# Side-chain swaps in a minibinder against metapyrocatechase

The target was bacterial metapyrocatechase.

Target sequence: MTHPTHSAVNVSKVGYVGFETPDLDRLVDYYTNVLDFVLVERSADQAYLTTTFDHHSVVLERAETKRARSFVGYQIEEDLDSAERRLRDSGYEVRRRSDIAPSTPDVLIVAEPMSGTPLHLYDAQSGTGATGYTPLRPTKLGHVAAFTPDLKRQQSFYQDLLGFKWSDTVADFFVFLRCNTDHHAANFMASTKYSGMHHVAYETRDLDHLQSLLDHLASRDTRLEWGPGRHGPGHNVFTYHRDPDGNNIELFTQLDQMADEALGYFEPRPWHQDFPQRPKTWEADIAAINSWGGPIVPQQLDH

Starting binder sequence: GETRSTFIYIHDFDSFEELREFLKSEFPDVRDKDSVYVLYANSRTRLHDDDTFNEVKNLFGEDEEIQIVVVLQ

The two are predicted to dock like this:
């Protein structure tokens, strides 16, 4: 443990991500007809889509210009009155809103210090979106990866304020943070050139689900930019493609789990070379990037 | 925080308060301030009132077990 044991709040999951889009109809069509999300609510300027019981996993907002990410929603363990006080006591401006979505009674909003991105902290969503088996629809929003000009400061903010824990780092430029048993939910890449989102990732149950979704993507003329492969940190099988706005979308499965924080290691895999798998710094080589082989493609190195 | 976890049939309960009383009987260190979640697809959805409880209850059949996680405050 390299940080205080008491954060201001404790995030339990990345619940949703917001995108601004110049073409709401097109992006809604992608999410519903290509990714099989459920459209829960829609107005002229907003759409709420989900893969889970929650009212929304993705919020789309009409805007004149595209932004890769307009906000991120984190579910917290604390009641909002306690959370608001503790965030203010930590020196942050906190706004409390009751009008973010019909399903979310109150939301606390804190600007992320490095990017200014609104972080929506909420305790629950009312109303249900998606249930039951589907061969296509992802099971959940798994993680968001973004650029930061200061990796250590970004990591400290997420750990000390929001209760994230360190899972892995690649070299000195890519950090993976967890807030539940998943290996990561928030990832940050050091960059002085790029800002904003690198990718958003949606989970599939297993390889059969991933394959079915990839075949469906192909039937809709959506081609992979990179993958399939297996990342070293978290060992997830990955694929990347672009949505119609050019946002980088990961579909993944088999992400490592830290089922018992007291033991401090991720669940074993038969092919692991360094079991038990504990949080570590990886060299930036093929084992970390794609253990199935093949280098990262140039398009993934950019915004 | 520390967690406690159990499997339940959500239809055995008529309200969120009834579920909370059950959790307190199952786990001596659980209190009313602790947060309660259903775990589905390795994702936690918070239960905190009858509205959220009934919405989750309507999603599962009477024969389905669901996992509840309590996070100690």
């Amino acid at each position: 443990m390299t940080h205080p044991t008491h954060s201001a709040v404790n995030v339990s999951k990345v619940g949703y991500v917001g995108f601004e889009t110049p073409d709401l109809d097109r992006l809604v069509d992608y999410y519903t007809n290509v990714l099989d999300f459920v459209l829960v609510e829609r107005s002229a300027d907003q759409a709420y889509l989900t893969t889970t019981f929650d009212h929304h996993s993705v919020v789309l907002e009409r805007a004149e210009t595209k932004r890769a990410r307009s906000f991120v929603g984190y579910q917290i363990e604390e009641d909002l009155d306690s959370a608001e006080r503790r965030l203010r006591d930590s020196g942050y401006e906190v706004r409390r809103r009751s009008d973010i979505a019909p399903s979310t009674p109150d939301v606390l909003i804190v600007a992320e210090p490095m990017s200014g991105t609104p972080l929506h902290l909420y305790d629950a969503q009312s109303g249900t979106g998606a249930t039951g088996y589907t061969p296509l629809r992802p099971t959940k929003l798994g993680h968001v990866a973004a650029f930061t000009p200061d990796l250590k400061r970004q990591q400290s903010f997420y750990q000390d304020l929001l209760g994230f824990k360190w899972s892995d780092t690649v070299a000195d430029f890519f950090v993976f943070l967890r807030c539940n048993t998943d290996h990561h939910a928030a990832n940050f890449m050091a960059s002085t050139k790029y800002s904003g989102m690198h990718h958003v990732a949606y989970e599939t149950r297993d390889l059969d689900h991933l394959q079915s979704l990839l075949d469906h993507l192909a039937s809709r003329d959506t081609r992979l930019e990179w993958g399939p492969g297996r990342h070293g940190p978290g060992h997830n099988v990955f694929t990347y493609h672009r949505d119609p706005d050019g946002n980088n979308i990961e579909l993944f499965t088999q992400l490592d789990q830290m089922a018992d924080e007291a033991l401090g290691y991720f669940e074993p895999r038969p092919w692991h070379q360094d079991f038990p798998q504990r949080p570590k710094t990886w060299e930036a080589d093929i084992a970390a990037i794609n253990s199935w082989g093949g280098p990262i493609v140039p398009q993934q190195l950019d915004h | 925080g520390e967690t406690r976890s159990t499997f339940i049939y959500i239809h055995d309960f008529d309200s969120f308060e009834e579920l909370r009383e059950f959790l307190k009987s199952e786990f001596p260190d659980v209190r009313d301030k602790d947060s309660v979640y259903v775990l589905y697809a390795n994702s936690r959805t918070r239960l905190h009132d009858d509205d959220t409880f009934n919405e989750v209850k309507n999603l599962f059949g009477e024969d389905e077990e669901i996992q509840i996680v309590v996070v100690l405050q």

All structures and effects described here came from computational predictions of the interface, not from measurements.

## Step 1: p.Tyr40Gly and p.Glu55Ile

Swapping binder Tyr40 for glycine and Glu55 for isoleucine had a negative predicted effect against the starting design, the initial baseline. Neither design could be placed reliably on the target, so contacts offered no explanation. Glycine generally suits strands poorly and may have weakened strand 2, but its effect could not be separated from the swap in helix 2.

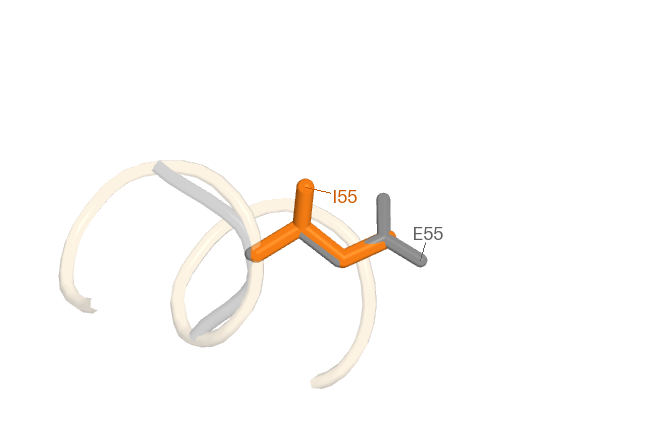
The p.Glu55Ile swap, with the old binder laid onto the new pose, the old side chain gray and the new one orange; target residues, blue in close-ups, were too distant to draw. Each close-up shows one of several predicted models, with close polar atoms joined by dashes; the discussion ignores those that don't recur across predictions.

## Step 2: p.Glu55Phe

The swap p.Glu55Phe left predicted stability about the same. From helix 2, the new ring lay against target Phe53, Gly127 and Thr128. Those plausible contacts brought no advantage over the baseline, whose placement was uncertain, and the swap was dropped.

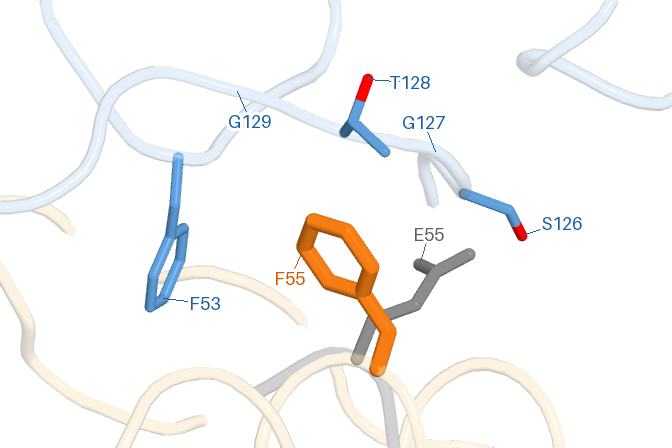
The p.Glu55Phe swap with target Phe53 and Ser126 through Gly129.

## Step 3: p.Tyr40Leu

On its own, p.Tyr40Leu was predicted to destabilize the complex. Leucine kept this strand 2 position hydrophobic but gave up the ring and hydroxyl. With no dependable binding geometry before or after, the cause remained unclear, and tyrosine stayed.

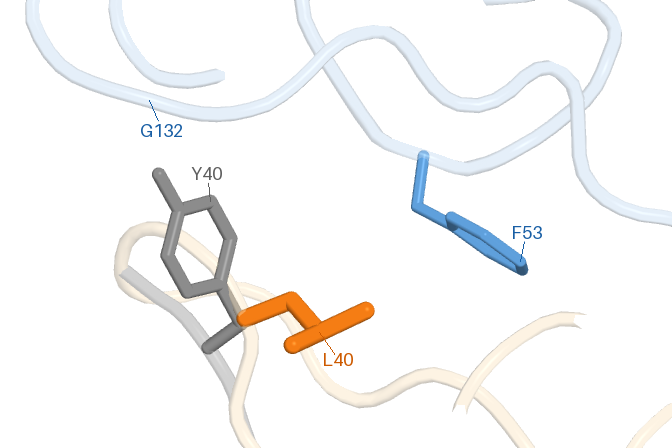
The p.Tyr40Leu swap with target Phe53 and Gly132.

## Step 4: p.Asn42Gln and p.Arg46Tyr

The predicted effect of p.Asn42Gln with p.Arg46Tyr was negative. One swap lengthened an amide side chain in a binder loop, and the other removed a positive charge from strand 3. The binder's position was again unresolved, so the loss could not be traced to a contact or to either swap.

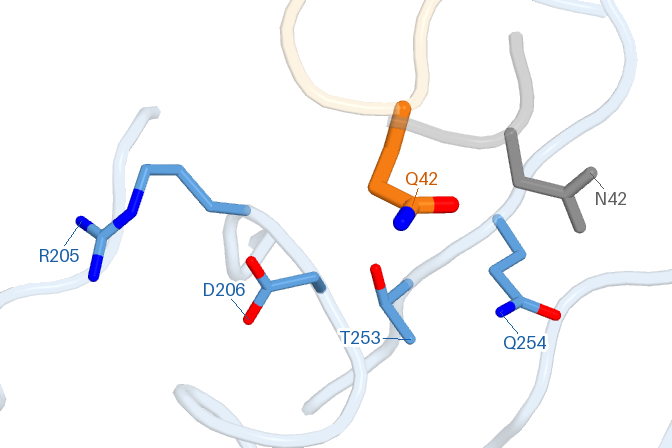
The p.Asn42Gln swap, with the old binder laid onto the new pose, and target Arg205, Asp206, Thr253 and Gln254.

## Step 5: p.Ser35Phe

The swap p.Ser35Phe was predicted to stabilize the complex greatly, and this variant became the baseline. Where the serine design had no reliable placement, the phenylalanine on strand 2 rested against target loop residues Glu77, Glu78, Asp79 and Asp123.

An acidic patch may seem an odd home for a ring, but acidic residues also present methylene groups and backbone surface. Phenylalanine probably covered these in a way that serine was too small to manage.

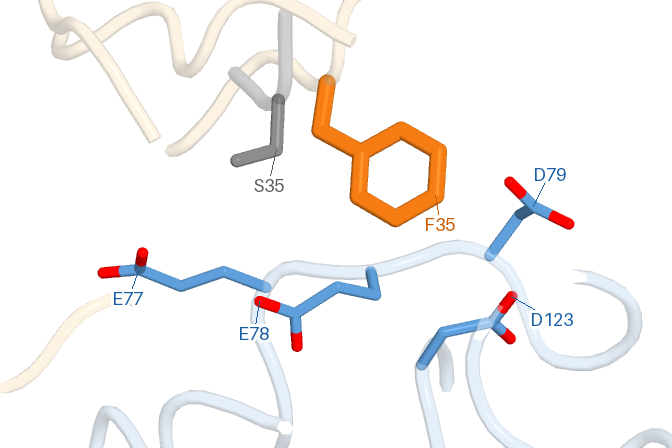
The p.Ser35Phe swap with target Glu77, Glu78, Asp79 and Asp123.

## Step 6: p.Ser43Trp and p.Arg44Asn

Together, p.Ser43Trp and p.Arg44Asn in strand 3 had a negative predicted effect. Binder Ser43 had hydrogen-bonded to target Lys13, whereas tryptophan leaned on target Thr52 and Lys140. Binder Arg44 had made backbone hydrogen bonds to target Lys13 and Gln75, plus a salt bridge with Glu77. Asparagine still bonded to Lys13 and Gln75 but lost the salt bridge.

Elsewhere, binder Asn42 switched from target Gln257 to Glu203, and binder Phe60 left target Phe53. Losing the charge pair was a plausible cost, although the bulky tryptophan could also have been responsible.

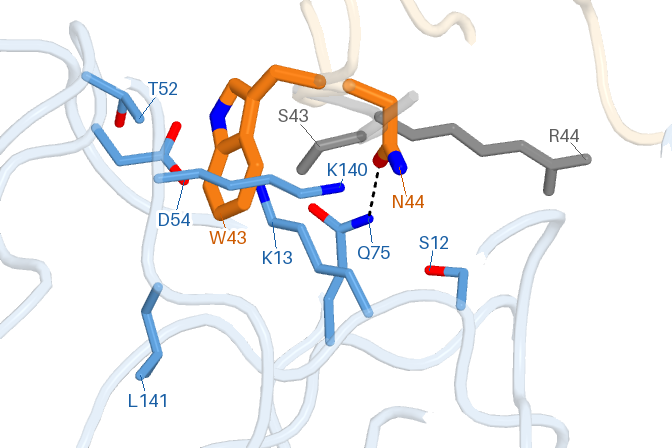
The p.Ser43Trp and p.Arg44Asn swaps with target residues including Lys13, Thr52, Gln75 and Lys140.

## Step 7: p.Asn42Gly and p.Val56Ala

Combining p.Asn42Gly with p.Val56Ala was predicted to be roughly neutral, so the baseline stood. The binder loop exchanged the Asn42 hydrogen bond to target Gln257 for a glycine backbone bond to target Lys140. In helix 2, Ala56 met target Phe53, whereas valine had made no consistent contact. That target ring also gained binder Glu55 as a partner and lost binder Phe60. A neutral pair can mean either that both swaps were harmless or that their effects cancelled.

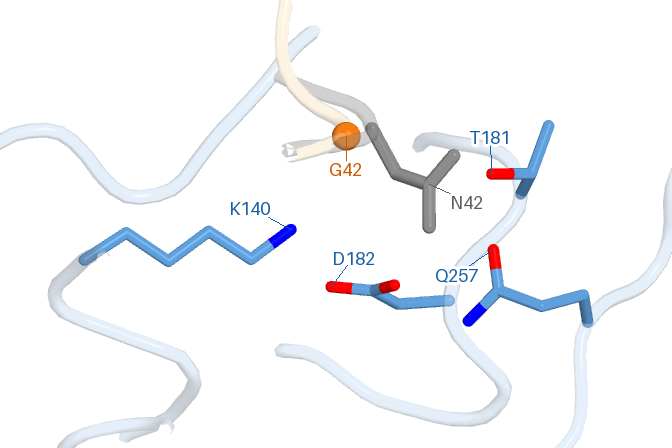
The p.Asn42Gly swap with target Lys140, Thr181, Asp182 and Gln257.

## Step 8: p.Val56Ala

Taken alone, p.Val56Ala had a positive predicted effect and joined the baseline. Alanine only grazed target Phe53, so the benefit may have come from a smaller, helix-friendly residue letting the binder settle differently. Binder Ser43 moved its hydrogen bond from target Lys13 to Lys140 while resting against Lys13, binder Thr45 gained a bond to Lys13, and binder Tyr40 left target Phe53.

By comparison, the glycine at position 42 appeared to have offset this benefit in step 7.

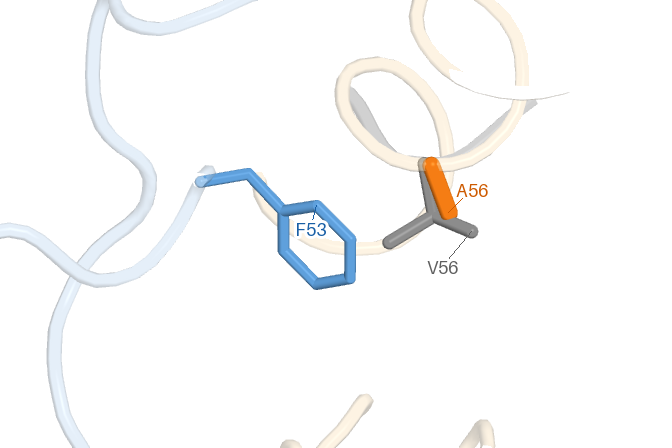
The p.Val56Ala swap with target Phe53.

## Step 9: p.Phe35Arg and p.Glu55Gly

Predicted stability was essentially unchanged by p.Phe35Arg with p.Glu55Gly, and neither was kept. In place of the ring's broad packing, arginine hydrogen-bonded to the backbone of target Glu77 and Glu78 and lay against Asp123, forming a salt bridge. Binder Glu55 had packed against target Phe53, Gly127 and Thr128, while glycine merely brushed Phe53, Thr128 and Ala130.

Among other shifts, binder Asn58 gained a backbone bond with target Gly132, while binder Leu59 left target Phe53 and binder Arg44 lost its bond to target Lys13. Gains and losses may have balanced.

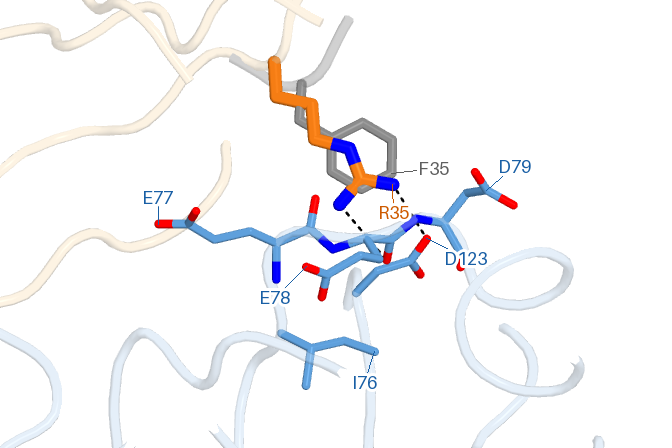
The p.Phe35Arg swap with target Ile76 through Asp79 and Asp123.

## Step 10: p.Phe35Lys

The swap p.Phe35Lys was predicted to destabilize the complex. Like arginine, lysine bonded to the backbone of target Glu77 and Glu78 and paired with Asp123. Its packing, however, was confined to Glu77, and binder Gln73 lost its bond to the backbone of target Asp79.

Complementary charge was evidently not enough. The patch may prefer a broad, flat group, which phenylalanine and arginine both offer, although arginine was never tested alone.

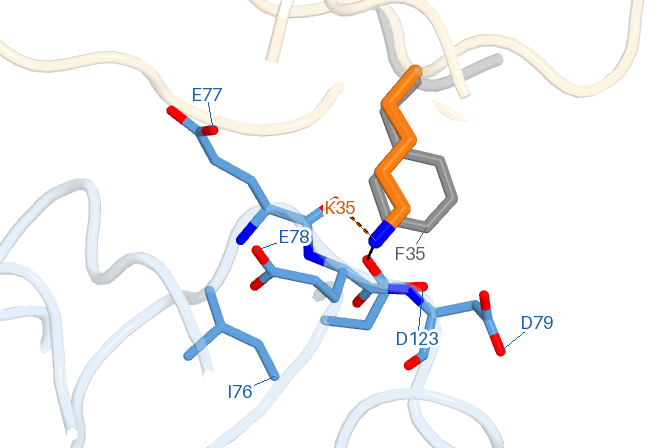
The p.Phe35Lys swap with target Ile76 through Asp79 and Asp123.

## Step 11: p.Asn42Tyr

For p.Asn42Tyr, the predicted effect was strongly negative. Binder Asn42 had nestled against target Gln257 and hydrogen-bonded to it, but the tyrosine variant could not be positioned with confidence. The large ring may not have fitted there, or the loop may have relied on asparagine's aptitude for tight turns.

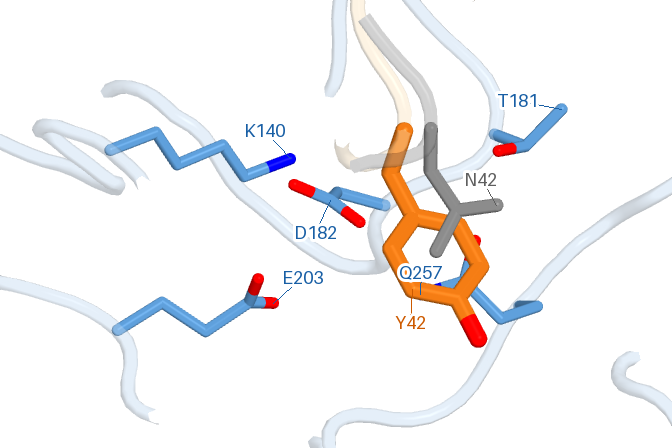
The p.Asn42Tyr variant laid onto the earlier design's pose, with target Lys140, Thr181, Asp182, Glu203 and Gln257.

## Step 12: p.Gln73Lys

At the binder's C-terminus, p.Gln73Lys was predicted to destabilize the complex severely. Glutamine had hydrogen-bonded to the backbone of target Glu77 and Asp79, and with lysine no trustworthy arrangement emerged. A positive charge looks attractive beside acidic residues, but the existing bonds were to their main chain, where the amide's geometry probably mattered more.

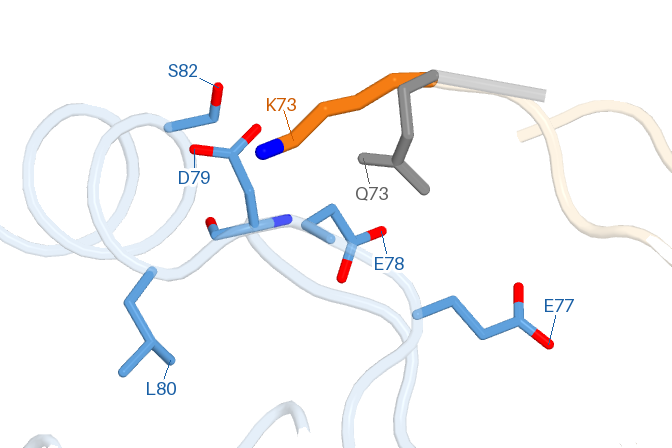
The p.Gln73Lys variant laid onto the earlier design's pose, with target Glu77 through Leu80 and Ser82.

## Step 13: p.Gln73Arg

The swap p.Gln73Arg also had a large negative predicted effect. Arginine is a versatile hydrogen-bond donor, yet replacing glutamine again left the binding mode uncertain. Both results suggested that a long, cationic side chain was a poor substitute for the neutral amide, though neither revealed the mechanism.

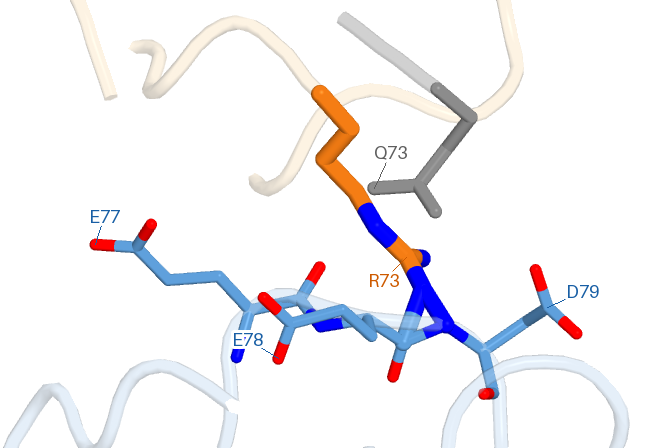
The p.Gln73Arg swap with target Glu77, Glu78 and Asp79.

## Step 14: p.Ala56Trp

Introducing p.Ala56Trp was predicted to destabilize the complex. Tryptophan made fuller contact with target Phe53 than alanine had, but binder Val38 lost that ring, binder Ala41 lost its backbone bond to target Lys140, and binder Ser43 stopped packing against target Lys13.

New hydrogen bonds, from binder Asn42 to target Lys140 and Asp182 and from binder Ser43 to target Lys13, did not compensate. Since alanine outperformed both valine and tryptophan, bulk here probably disturbed the surrounding fit.

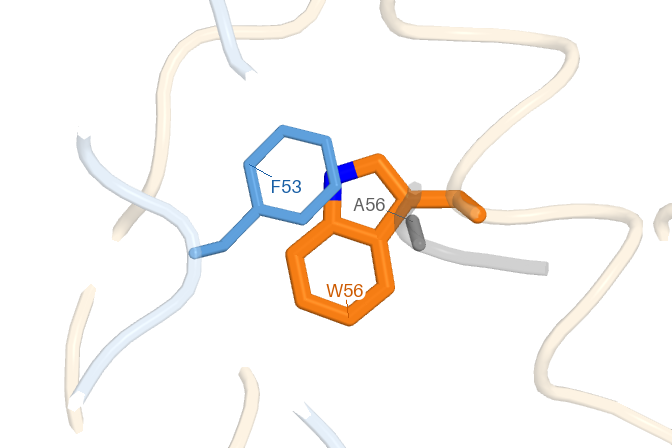
The p.Ala56Trp swap with target Phe53.

## Step 15: p.Glu55Ala and p.Leu59Phe

The helix 2 pair p.Glu55Ala and p.Leu59Phe was predicted to stabilize the complex, and both entered the baseline. Alanine kept the contacts with target Gly127 and Thr128 but gave up Phe53. Leucine had touched target Phe53 and Gly132; phenylalanine also reached target Thr52, Ala130 and Thr131 and formed a backbone-to-backbone bond with Gly132.

Binder Tyr40 gained packing against target Thr52 and Thr139, and binder Asp51 bonded to the backbone of target Gly127. Binder Asn58 and Gln73 lost contacts with target Thr131 and Asp79, respectively. The ring's wider reach was a plausible explanation, but neither swap was isolated.

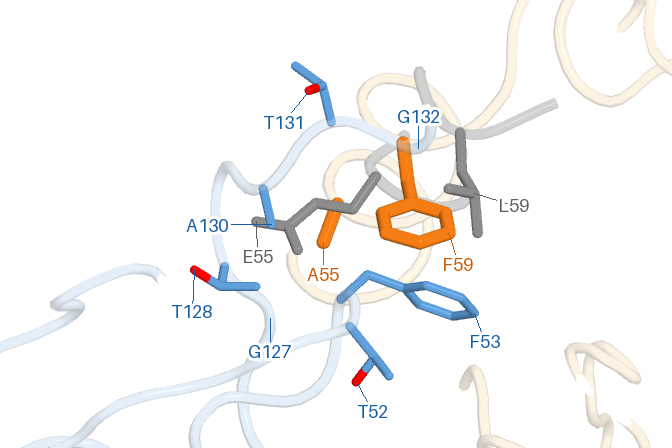
The p.Glu55Ala and p.Leu59Phe swaps with target Thr52, Phe53, Gly127, Thr128 and Ala130 through Gly132.

## Step 16: p.Tyr40Gln and p.Ser43Asp

The predicted effect of p.Tyr40Gln with p.Ser43Asp was about neutral, leaving the baseline in place. Glutamine traded tyrosine's packing against target Thr52 and Thr139 for contact with Phe53 and hydrogen bonds to Tyr133 and the Thr139 backbone.

Aspartate stayed against target Lys13, turned serine's hydrogen bond with Lys140 into a salt bridge, and bonded to Asn180. However, it also sat near the like charge of target Asp182, which may have offset those gains. Binder Arg46 gained a backbone bond to target Gln75, while binder Arg44 lost its bond to target Lys13.

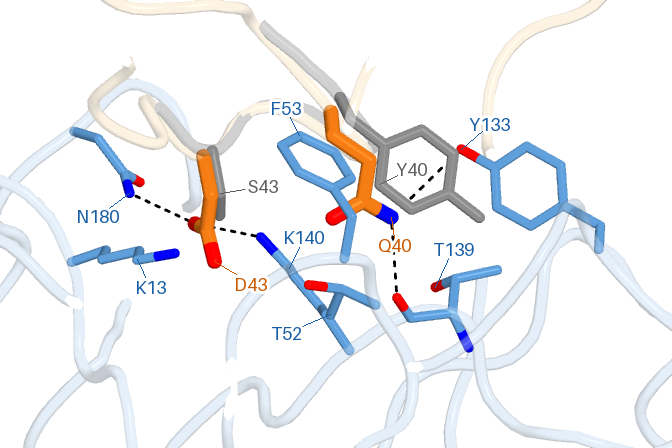
The p.Tyr40Gln and p.Ser43Asp swaps with target residues including Lys13, Phe53, Tyr133, Thr139, Lys140 and Asn180.

## The final design and what the predictions favored

The best design was the step 15 variant, carrying p.Ser35Phe, p.Glu55Ala, p.Val56Ala and p.Leu59Phe. Its modelled interface was confident, and the predicted effect relative to the start was strongly positive.

Final binder sequence: GETRSTFIYIHDFDSFEELREFLKSEFPDVRDKDFVYVLYANSRTRLHDDDTFNAAKNFFGEDEEIQIVVVLQ

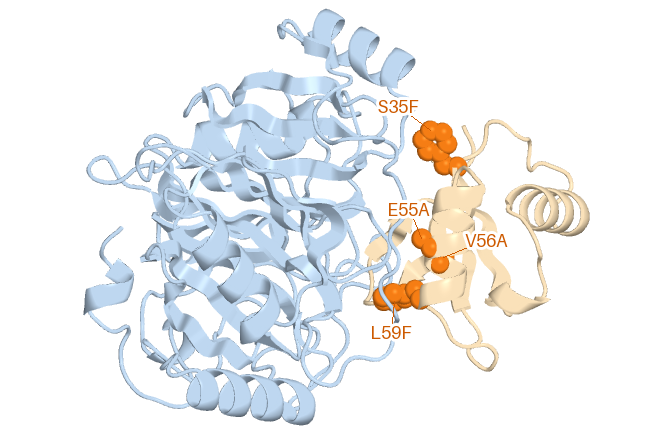
The whole final complex, with the target pale blue, the binder pale orange and side chains that differ from the start as orange spheres.

At the target's acidic patch of Glu77, Glu78, Asp79 and Asp123, the predictions favored an aromatic ring at binder position 35 and a neutral amide at 73. Binder Arg44 and Arg46 supplied salt bridges to target Glu77 and Asp123, though neither was tested alone.

Around target Phe53 and the Gly127 to Gly132 loop, they favored a small residue at binder position 56, along with the combination of Ala55 and Phe59. Near target Lys13, Lys140 and Gln257, compact polar residues suited binder positions 42 and 43, and Asp43 was tolerated together with Gln40.

The swaps to avoid, by these predictions, were lysine at 35, lysine or arginine at 73, tyrosine at 42 and tryptophan at 56. On this target, modelled stability seemed to depend more on how a side chain fitted its surroundings than on added charge or bulk.